# A minibinder's interface with a Rap1a immunity protein domain

The starting design was an 85-residue minibinder that laid two helices against a Rap1a immunity protein domain-containing protein from Yersiniaceae.

Target sequence: MIKQVSFLAALLFSSMANAGFYSGSGLLAESGGYVKNKSGEATVAEALNGGMFMGYVAGVFDTYSMQGNRNICPAAGMSIGVAADAVMQYLNEHPEQLHYSAPSVIMLALSAAYPCVRH

Starting design: SMKRVMENTIELLEELIEEYRRAKAAGASKDALNQIRSSIQLVLPWLAEVFDMAKDLGVDLSEELVETSERTIRESREFLAATAQ

Here is the predicted structure of the unmutated complex.
Amino acid sequence: MIKQVSFLAALLFSSMANAGFYSGSGLLAESGGYVKNKSGEATVAEALNGGMFMGYVAGVFDTYSMQGNRNICPAAGMSIGVAADAVMQYLNEHPEQLHYSAPSVIMLALSAAYPCVRH
Amino acid sequence: SMKRVMENTIELLEELIEEYRRAKAAGASKDALNQIRSSIQLVLPWLAEVFDMAKDLGVDLSEELVETSERTIRESREFLAATAQ
């Protein structure tokens, strides 16, 4: 009993560590508020969602940077707004990826926008 | 591209595991070892999911990259199991 519970708990924790809070679809849904924020016409709810979208993108990028990121090499002009724009564009261009986790789609989006040149 | 992301993530996992082993051999604290282990826990699913995504979407993965991805995922999971606690 206790060994089986501990084994199942370890498996559940591993699964939770693999899944983010958002899919690509959830992330795309929040990006609508981000668009409204840029136009200056956001409702309070839209402004909150836009801030959450930008904050999530920044948090995922920072987590990758803390882990020794090899996939995203920002240019001098990268800001959270430019990164958020790149992620939003990628999500709209890749509907087939929307059911995967948001961190994975963000990594693909930013690595496509800011690839690391290898030598 | 998904292939480049897979390759770079494989290299990162290999280096994190080696960093853990060097730190343990050097007598690093439990907290320092746990930090490296936590990085492996966070990075491993990224490789696994991008690999699944590439297969689902029909990305042309070389046999070498498929074999290396499968090996790296297996070895990282075994490493995490062996270093639990």

Binder helix 1 ran from target Leu108 to the target loop spanning Gly68 to Asn71. Binder helix 2 passed target Gln67, set its Trp46 against target Tyr64 and Met107, and continued to the region around target Tyr100. All structures and effects on binding described here came from computation rather than experiment.

Each variant carried binder edits made on the incumbent, the best design so far, and was compared with it. Edits were carried forward only where stated.

## Helix 1 along the target loop

The first variant combined p.Arg4Asp and p.Glu11Asp, and predicted binding was essentially unchanged. Before and after, position 4 only grazed target Asn71, and position 11 hardly reached target Arg70, suggesting that neither carried much of the interface. The starting design remained the incumbent.

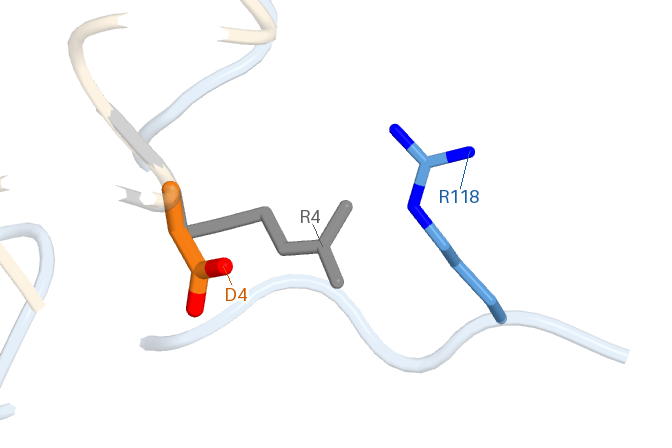
The p.Arg4Asp edit with target Arg118, showing the old side chain in gray, the new in orange and the target in blue. Each close-up shows one of several predicted models, with close polar atoms joined by dashes; a bond that most other predictions lack is treated as absent in the text.

Pairing p.Val5Leu with p.Leu12Ser gave a predicted loss. Val5 had rested on target Asn71 and Leu108, and Leu12 on target Gly68 and Arg70. The variant could not be placed reliably on the target, so its new contacts and each edit's share were unknown.

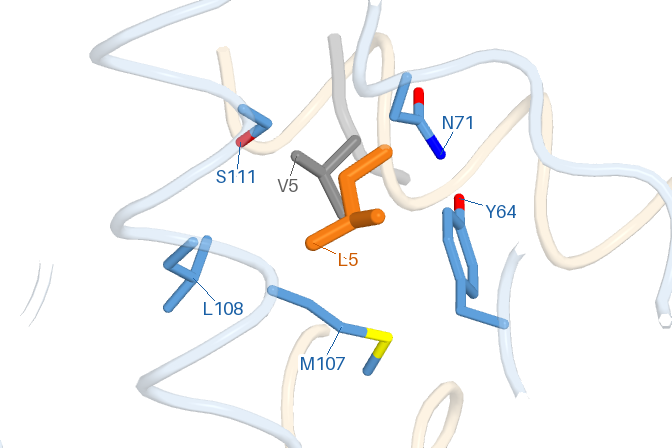
The p.Val5Leu edit with target Tyr64, Asn71, Met107, Leu108 and Ser111.

## Helix 2 from target Gln67 to Tyr100

A variant with p.Val43Thr and p.Met53Thr produced a predicted loss. Val43 had lain against target Gln67, while Met53 reached target Gln97, Tyr100 and Leu108. A short, polar threonine may have lacked methionine's reach, but there was no trustworthy model of the complex to check this.

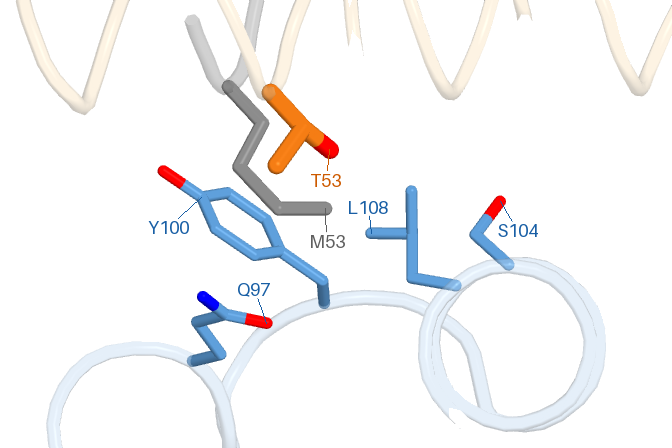
The p.Met53Thr edit with target Gln97, Tyr100, Ser104 and Leu108.

Together, p.Val43Asn and p.Asp52Gln brought a large predicted gain. Asn43 exchanged valine's packing on target Gln67 for a hydrogen bond to the backbone of target Gly68. Asp52 had only brushed target Tyr100, and Gln52 found no lasting partner. Elsewhere, binder Leu42 gained contact with target Tyr64, while binder Trp46 left target Thr63 and met target Asn71 and Ser104. The amide's hydrogen bond was a plausible contributor, although neither edit was tested alone. Both entered the new incumbent.

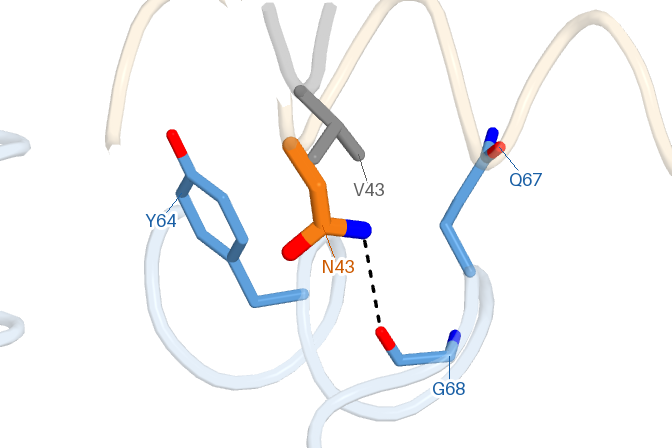
The p.Val43Asn edit with target Tyr64, Gln67 and Gly68.

## Around target Leu108

The single edit p.Met53His caused a large predicted loss. Methionine had packed among target Gln97, Tyr100 and Leu108, whereas the histidine variant yielded no dependable binding arrangement. This site probably suited a flexible, nonpolar chain better than a rigid, polar ring.

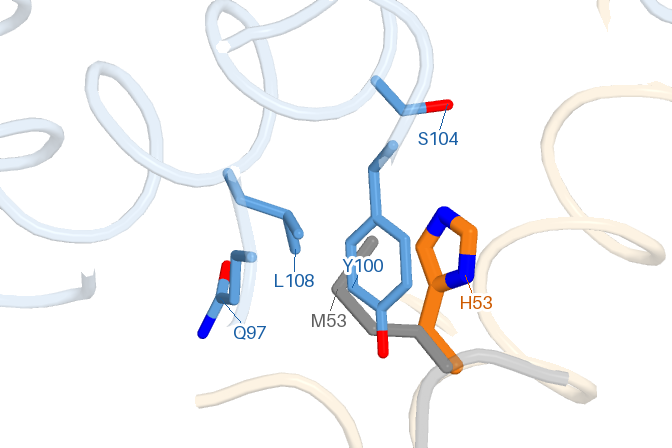
The p.Met53His edit with target Gln97, Tyr100, Ser104 and Leu108.

With p.Val5Tyr, the result was a predicted loss. Tyrosine kept valine's contacts with target Asn71 and Leu108 and added target Met107. However, binder Trp46 lost its packing on target Asn71, as did binder Glu49 on target Ser104. The bulky ring may have disturbed the seating of helix 2.

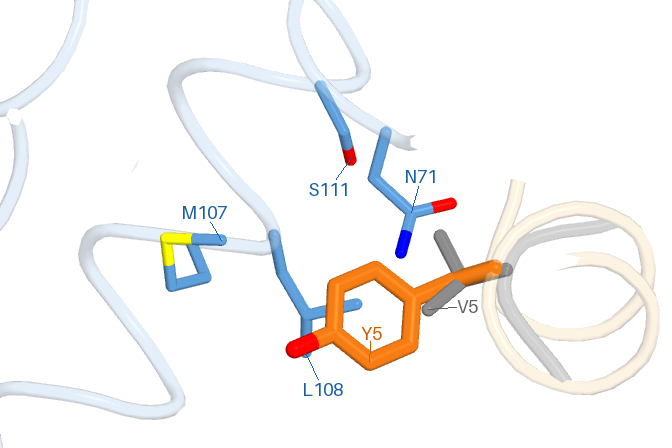
The p.Val5Tyr edit with target Asn71, Met107, Leu108 and Ser111.

## The target helix from Thr63 to Gln67

Combining p.Glu11Trp and p.Leu42Ser led to a predicted loss. Trp11 reached target His119, whereas glutamate had merely skimmed target Arg70. Leu42 had covered target Thr63, Tyr64 and Gln67, but serine retained only Gln67. Binder Glu7 gained a salt bridge to target Arg118, while some packing was lost at binder Asn8, Trp46 and Glu49. The cost could not be assigned to either edit.

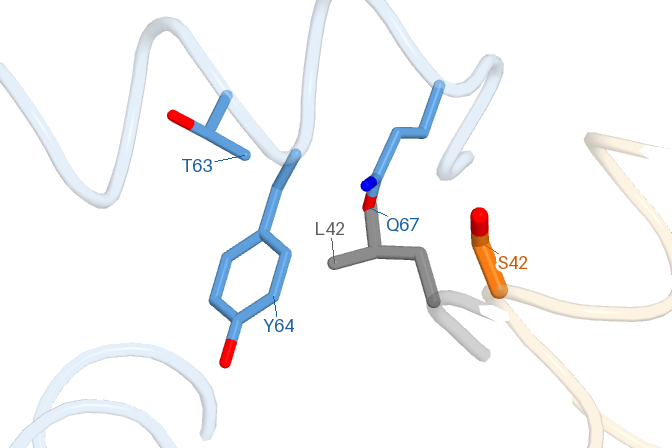
The p.Leu42Ser edit with target Thr63, Tyr64 and Gln67.

On its own, p.Leu42His gave a predicted gain and was carried into the incumbent. Like serine, histidine kept only target Gln67 among leucine's partners, so the extent of packing did not explain the result. Binder Ser39 gained a backbone hydrogen bond to target Gln67, and the polar ring may have helped helix 2 settle there.

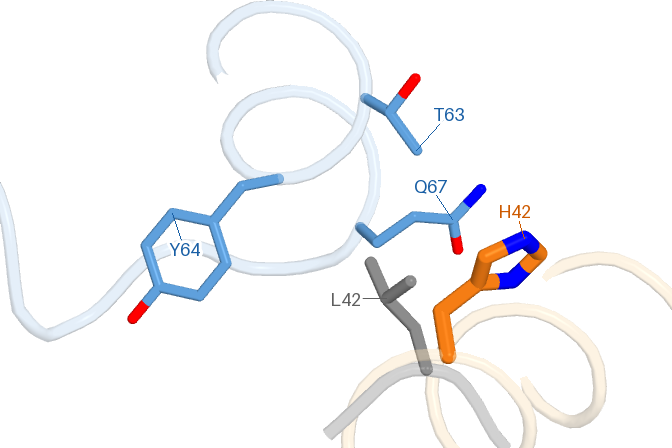
The p.Leu42His edit with target Thr63, Tyr64 and Gln67.

## The opening turns of helix 1

The edit p.Asn8Trp resulted in a predicted loss. Asparagine's hydrogen bond to target Asn71 gave way to packing on target Asn71, Cys116 and Arg118. Binder Glu11 gained a salt bridge to target Arg118, but binder Leu12 came away from target Arg70. Broader contact apparently did not make up for a small, well-placed amide.

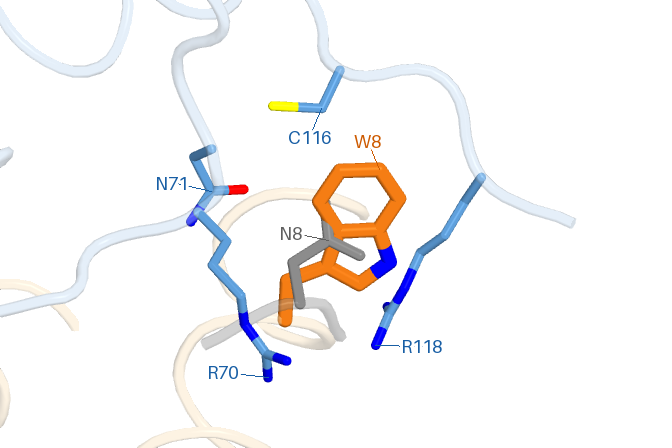
The p.Asn8Trp edit with target Arg70, Asn71, Cys116 and Arg118.

For p.Met2Ser with p.Ser38Pro, the predicted loss was large. Met2 had leaned on target Gln97 and Leu108, and serine held no stable contact. Pro38 scarcely met target Gln67, to which Ser38 had hydrogen-bonded. Lost nonpolar packing, the missing hydroxyl or proline's tendency to disrupt helices could each have contributed.

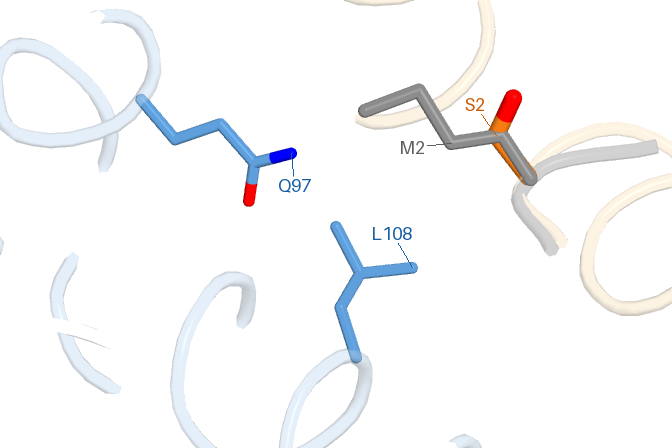
The p.Met2Ser edit with target Gln97 and Leu108.

## Helix 2 over target Tyr100 to Leu108

Introducing p.Glu49Ser brought a predicted loss. Glutamate had lain across target Tyr100, Ser101 and Ser104, hydrogen-bonding to both serine side chains and to the Ser101 backbone. Ser49 kept only the bond to target Ser104, presumably being too short to span this group of donors.

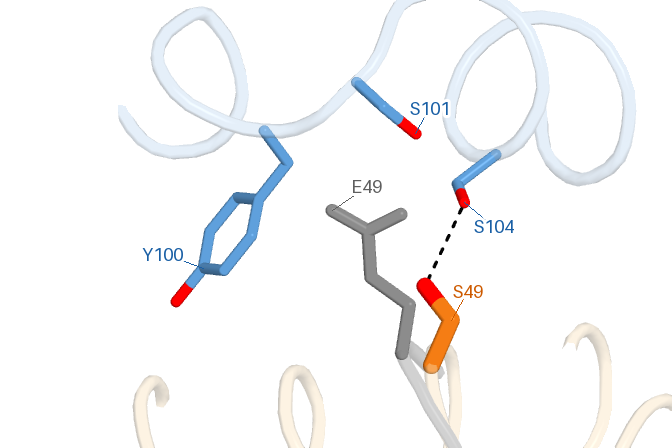
The p.Glu49Ser edit with target Tyr100, Ser101 and Ser104.

The variant carrying p.Asn43Ala and p.Met53Tyr showed a large predicted loss. Alanine removed the amide that, in this incumbent, bonded to the backbone of target Gln67. Tyrosine put a rigid ring where methionine had fitted among target Gln97, Tyr100 and Leu108. Either could have mattered, but the modelled complex was too uncertain to reveal new contacts.

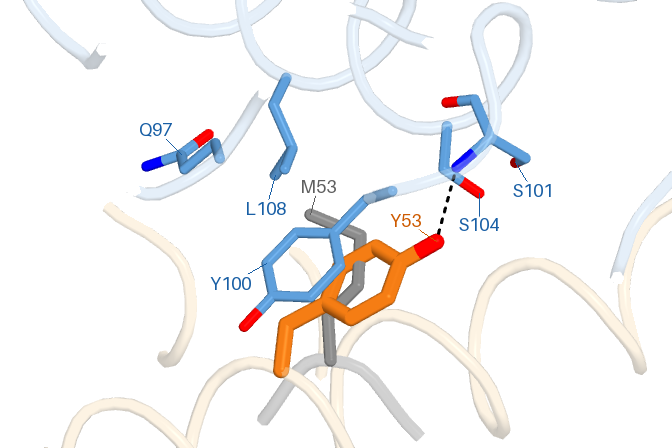
The p.Met53Tyr edit with target Gln97, Tyr100, Ser101, Ser104 and Leu108.

Tested alone, p.Val50Phe produced a large predicted loss. Valine had touched target Leu108, and phenylalanine added target Ser104 and Met107. The contacts alone did not explain the outcome, though crowding by the ring was one possibility.

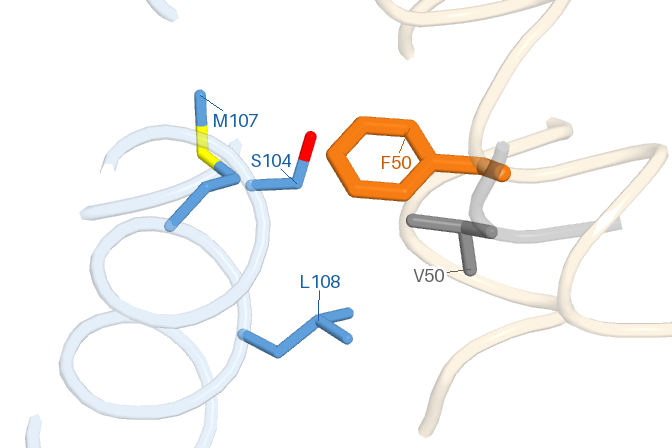
The p.Val50Phe edit with target Ser104, Met107 and Leu108.

## The edges of the interface

Joining p.Asn8Phe with p.Ser38Phe led to a large predicted loss. Phe8 lay against target Arg70, Asn71, Cys116 and Arg118, and Phe38 against target Gln67, replacing hydrogen bonds to Asn71 and Gln67 respectively. The binder shifted on the target, and its Glu15 switched salt-bridge partners from target Arg70 to Arg118. The small polar residues may have helped position the helices, though their separate roles were unresolved.

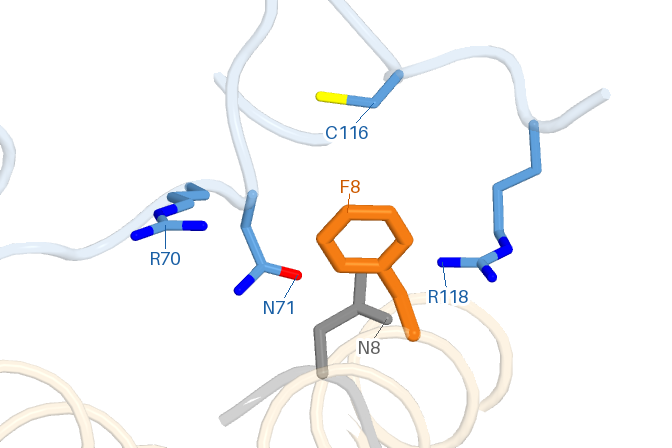
The p.Asn8Phe edit with target Arg70, Asn71, Cys116 and Arg118.

The charge reversal p.Asp56Lys came out as a predicted loss. Aspartate had both hydrogen-bonded to and rested on target Tyr100, which lysine only grazed. A short carboxylate was probably the better partner for that tyrosine.

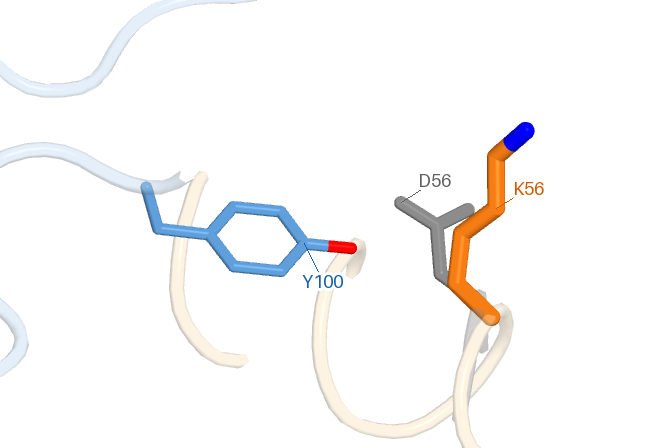
The p.Asp56Lys edit with target Tyr100.

## Both helices around target Tyr64 to Arg70

With p.Leu12Gln came a predicted loss. Leucine had covered target Gly68 and Arg70, while glutamine stayed against Arg70 and hydrogen-bonded to the Gly68 backbone. The new bond may not have repaid the cost of stripping water from the amide.

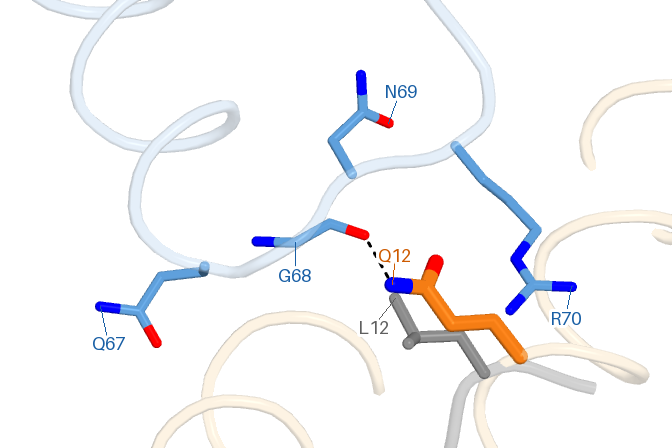
The p.Leu12Gln edit with target Gln67, Gly68, Asn69 and Arg70.

The p.Ser39His variant gave a predicted loss. Serine had hydrogen-bonded to target Gln67 through both its side chain and its backbone, and histidine replaced these bonds with packing. The ring probably prevented the close approach they needed.

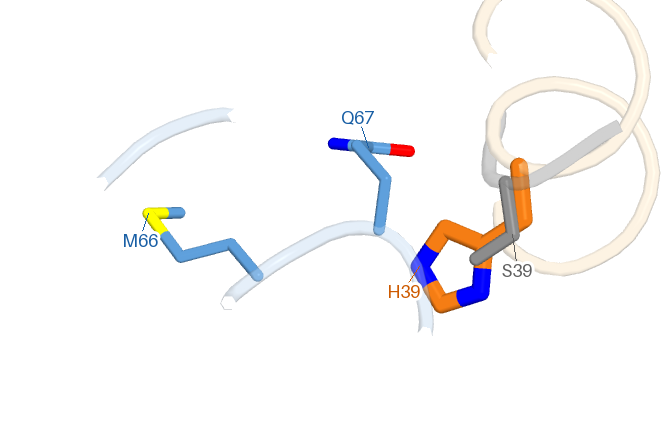
The p.Ser39His edit with target Met66 and Gln67.

Combining p.Glu15Asp and p.Trp46Leu yielded a predicted gain, and both entered the incumbent. Asp15 kept the salt bridge to target Arg70 and also packed against it. Leu46 retained tryptophan's contacts with target Tyr64 and Met107 and added target Ser104. The smaller side chains may have allowed a closer fit, but neither edit was tested separately.

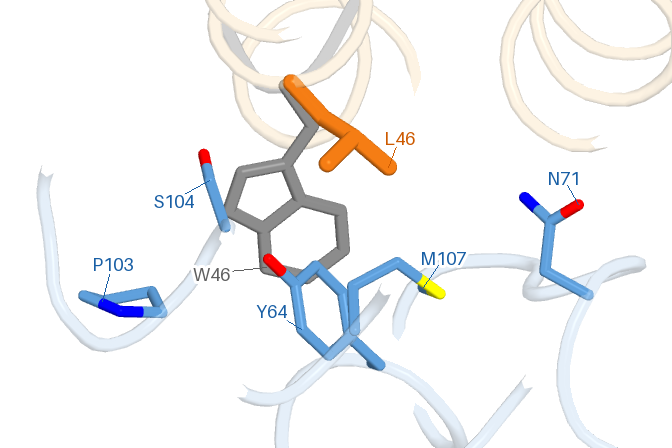
The p.Trp46Leu edit with target Tyr64, Asn71, Pro103, Ser104 and Met107.

## The whole interface

This last variant was the best overall, a large predicted gain over the start, with a confidently modelled interface. It carried p.Glu15Asp, p.Leu42His, p.Val43Asn, p.Trp46Leu and p.Asp52Gln.

Final design: SMKRVMENTIELLEDLIEEYRRAKAAGASKDALNQIRSSIQHNLPLLAEVFQMAKDLGVDLSEELVETSERTIRESREFLAATAQ

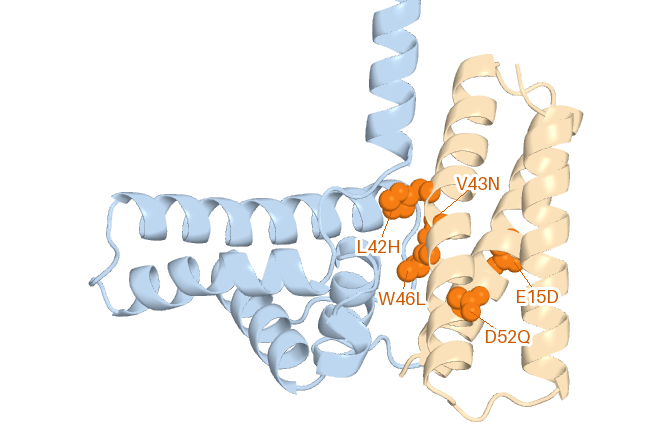
The final complex, with the target in pale blue, the binder in pale orange and the side chains that differ from the start as orange spheres.

The predictions favored nonpolar, nonaromatic side chains over target Met107 and Leu108, supplied by binder Met2, Val5, Leu46, Val50 and Met53. Beside this patch, they favored carboxylates at binder Glu49, for target Ser101 and Ser104, and at binder Asp56, for target Tyr100.

Around target Gln67, the preferred binder surface was polar, with small hydroxyls at Ser38 and Ser39, the ring of His42 and an Asn43 amide reaching the target backbone. Along the target loop, binder Asn8 and Thr9 bonded to target Asn71, while binder Leu12 and an acidic residue at position 15 held target Arg70.

The predictions argued against rings at binder positions 5, 8, 39, 50 and 53, a polar residue at 12, a short one at 49 and a positive charge at 56. Above all, they favored keeping well-placed hydrogen bonds and snug nonpolar packing over adding bulk for more contact.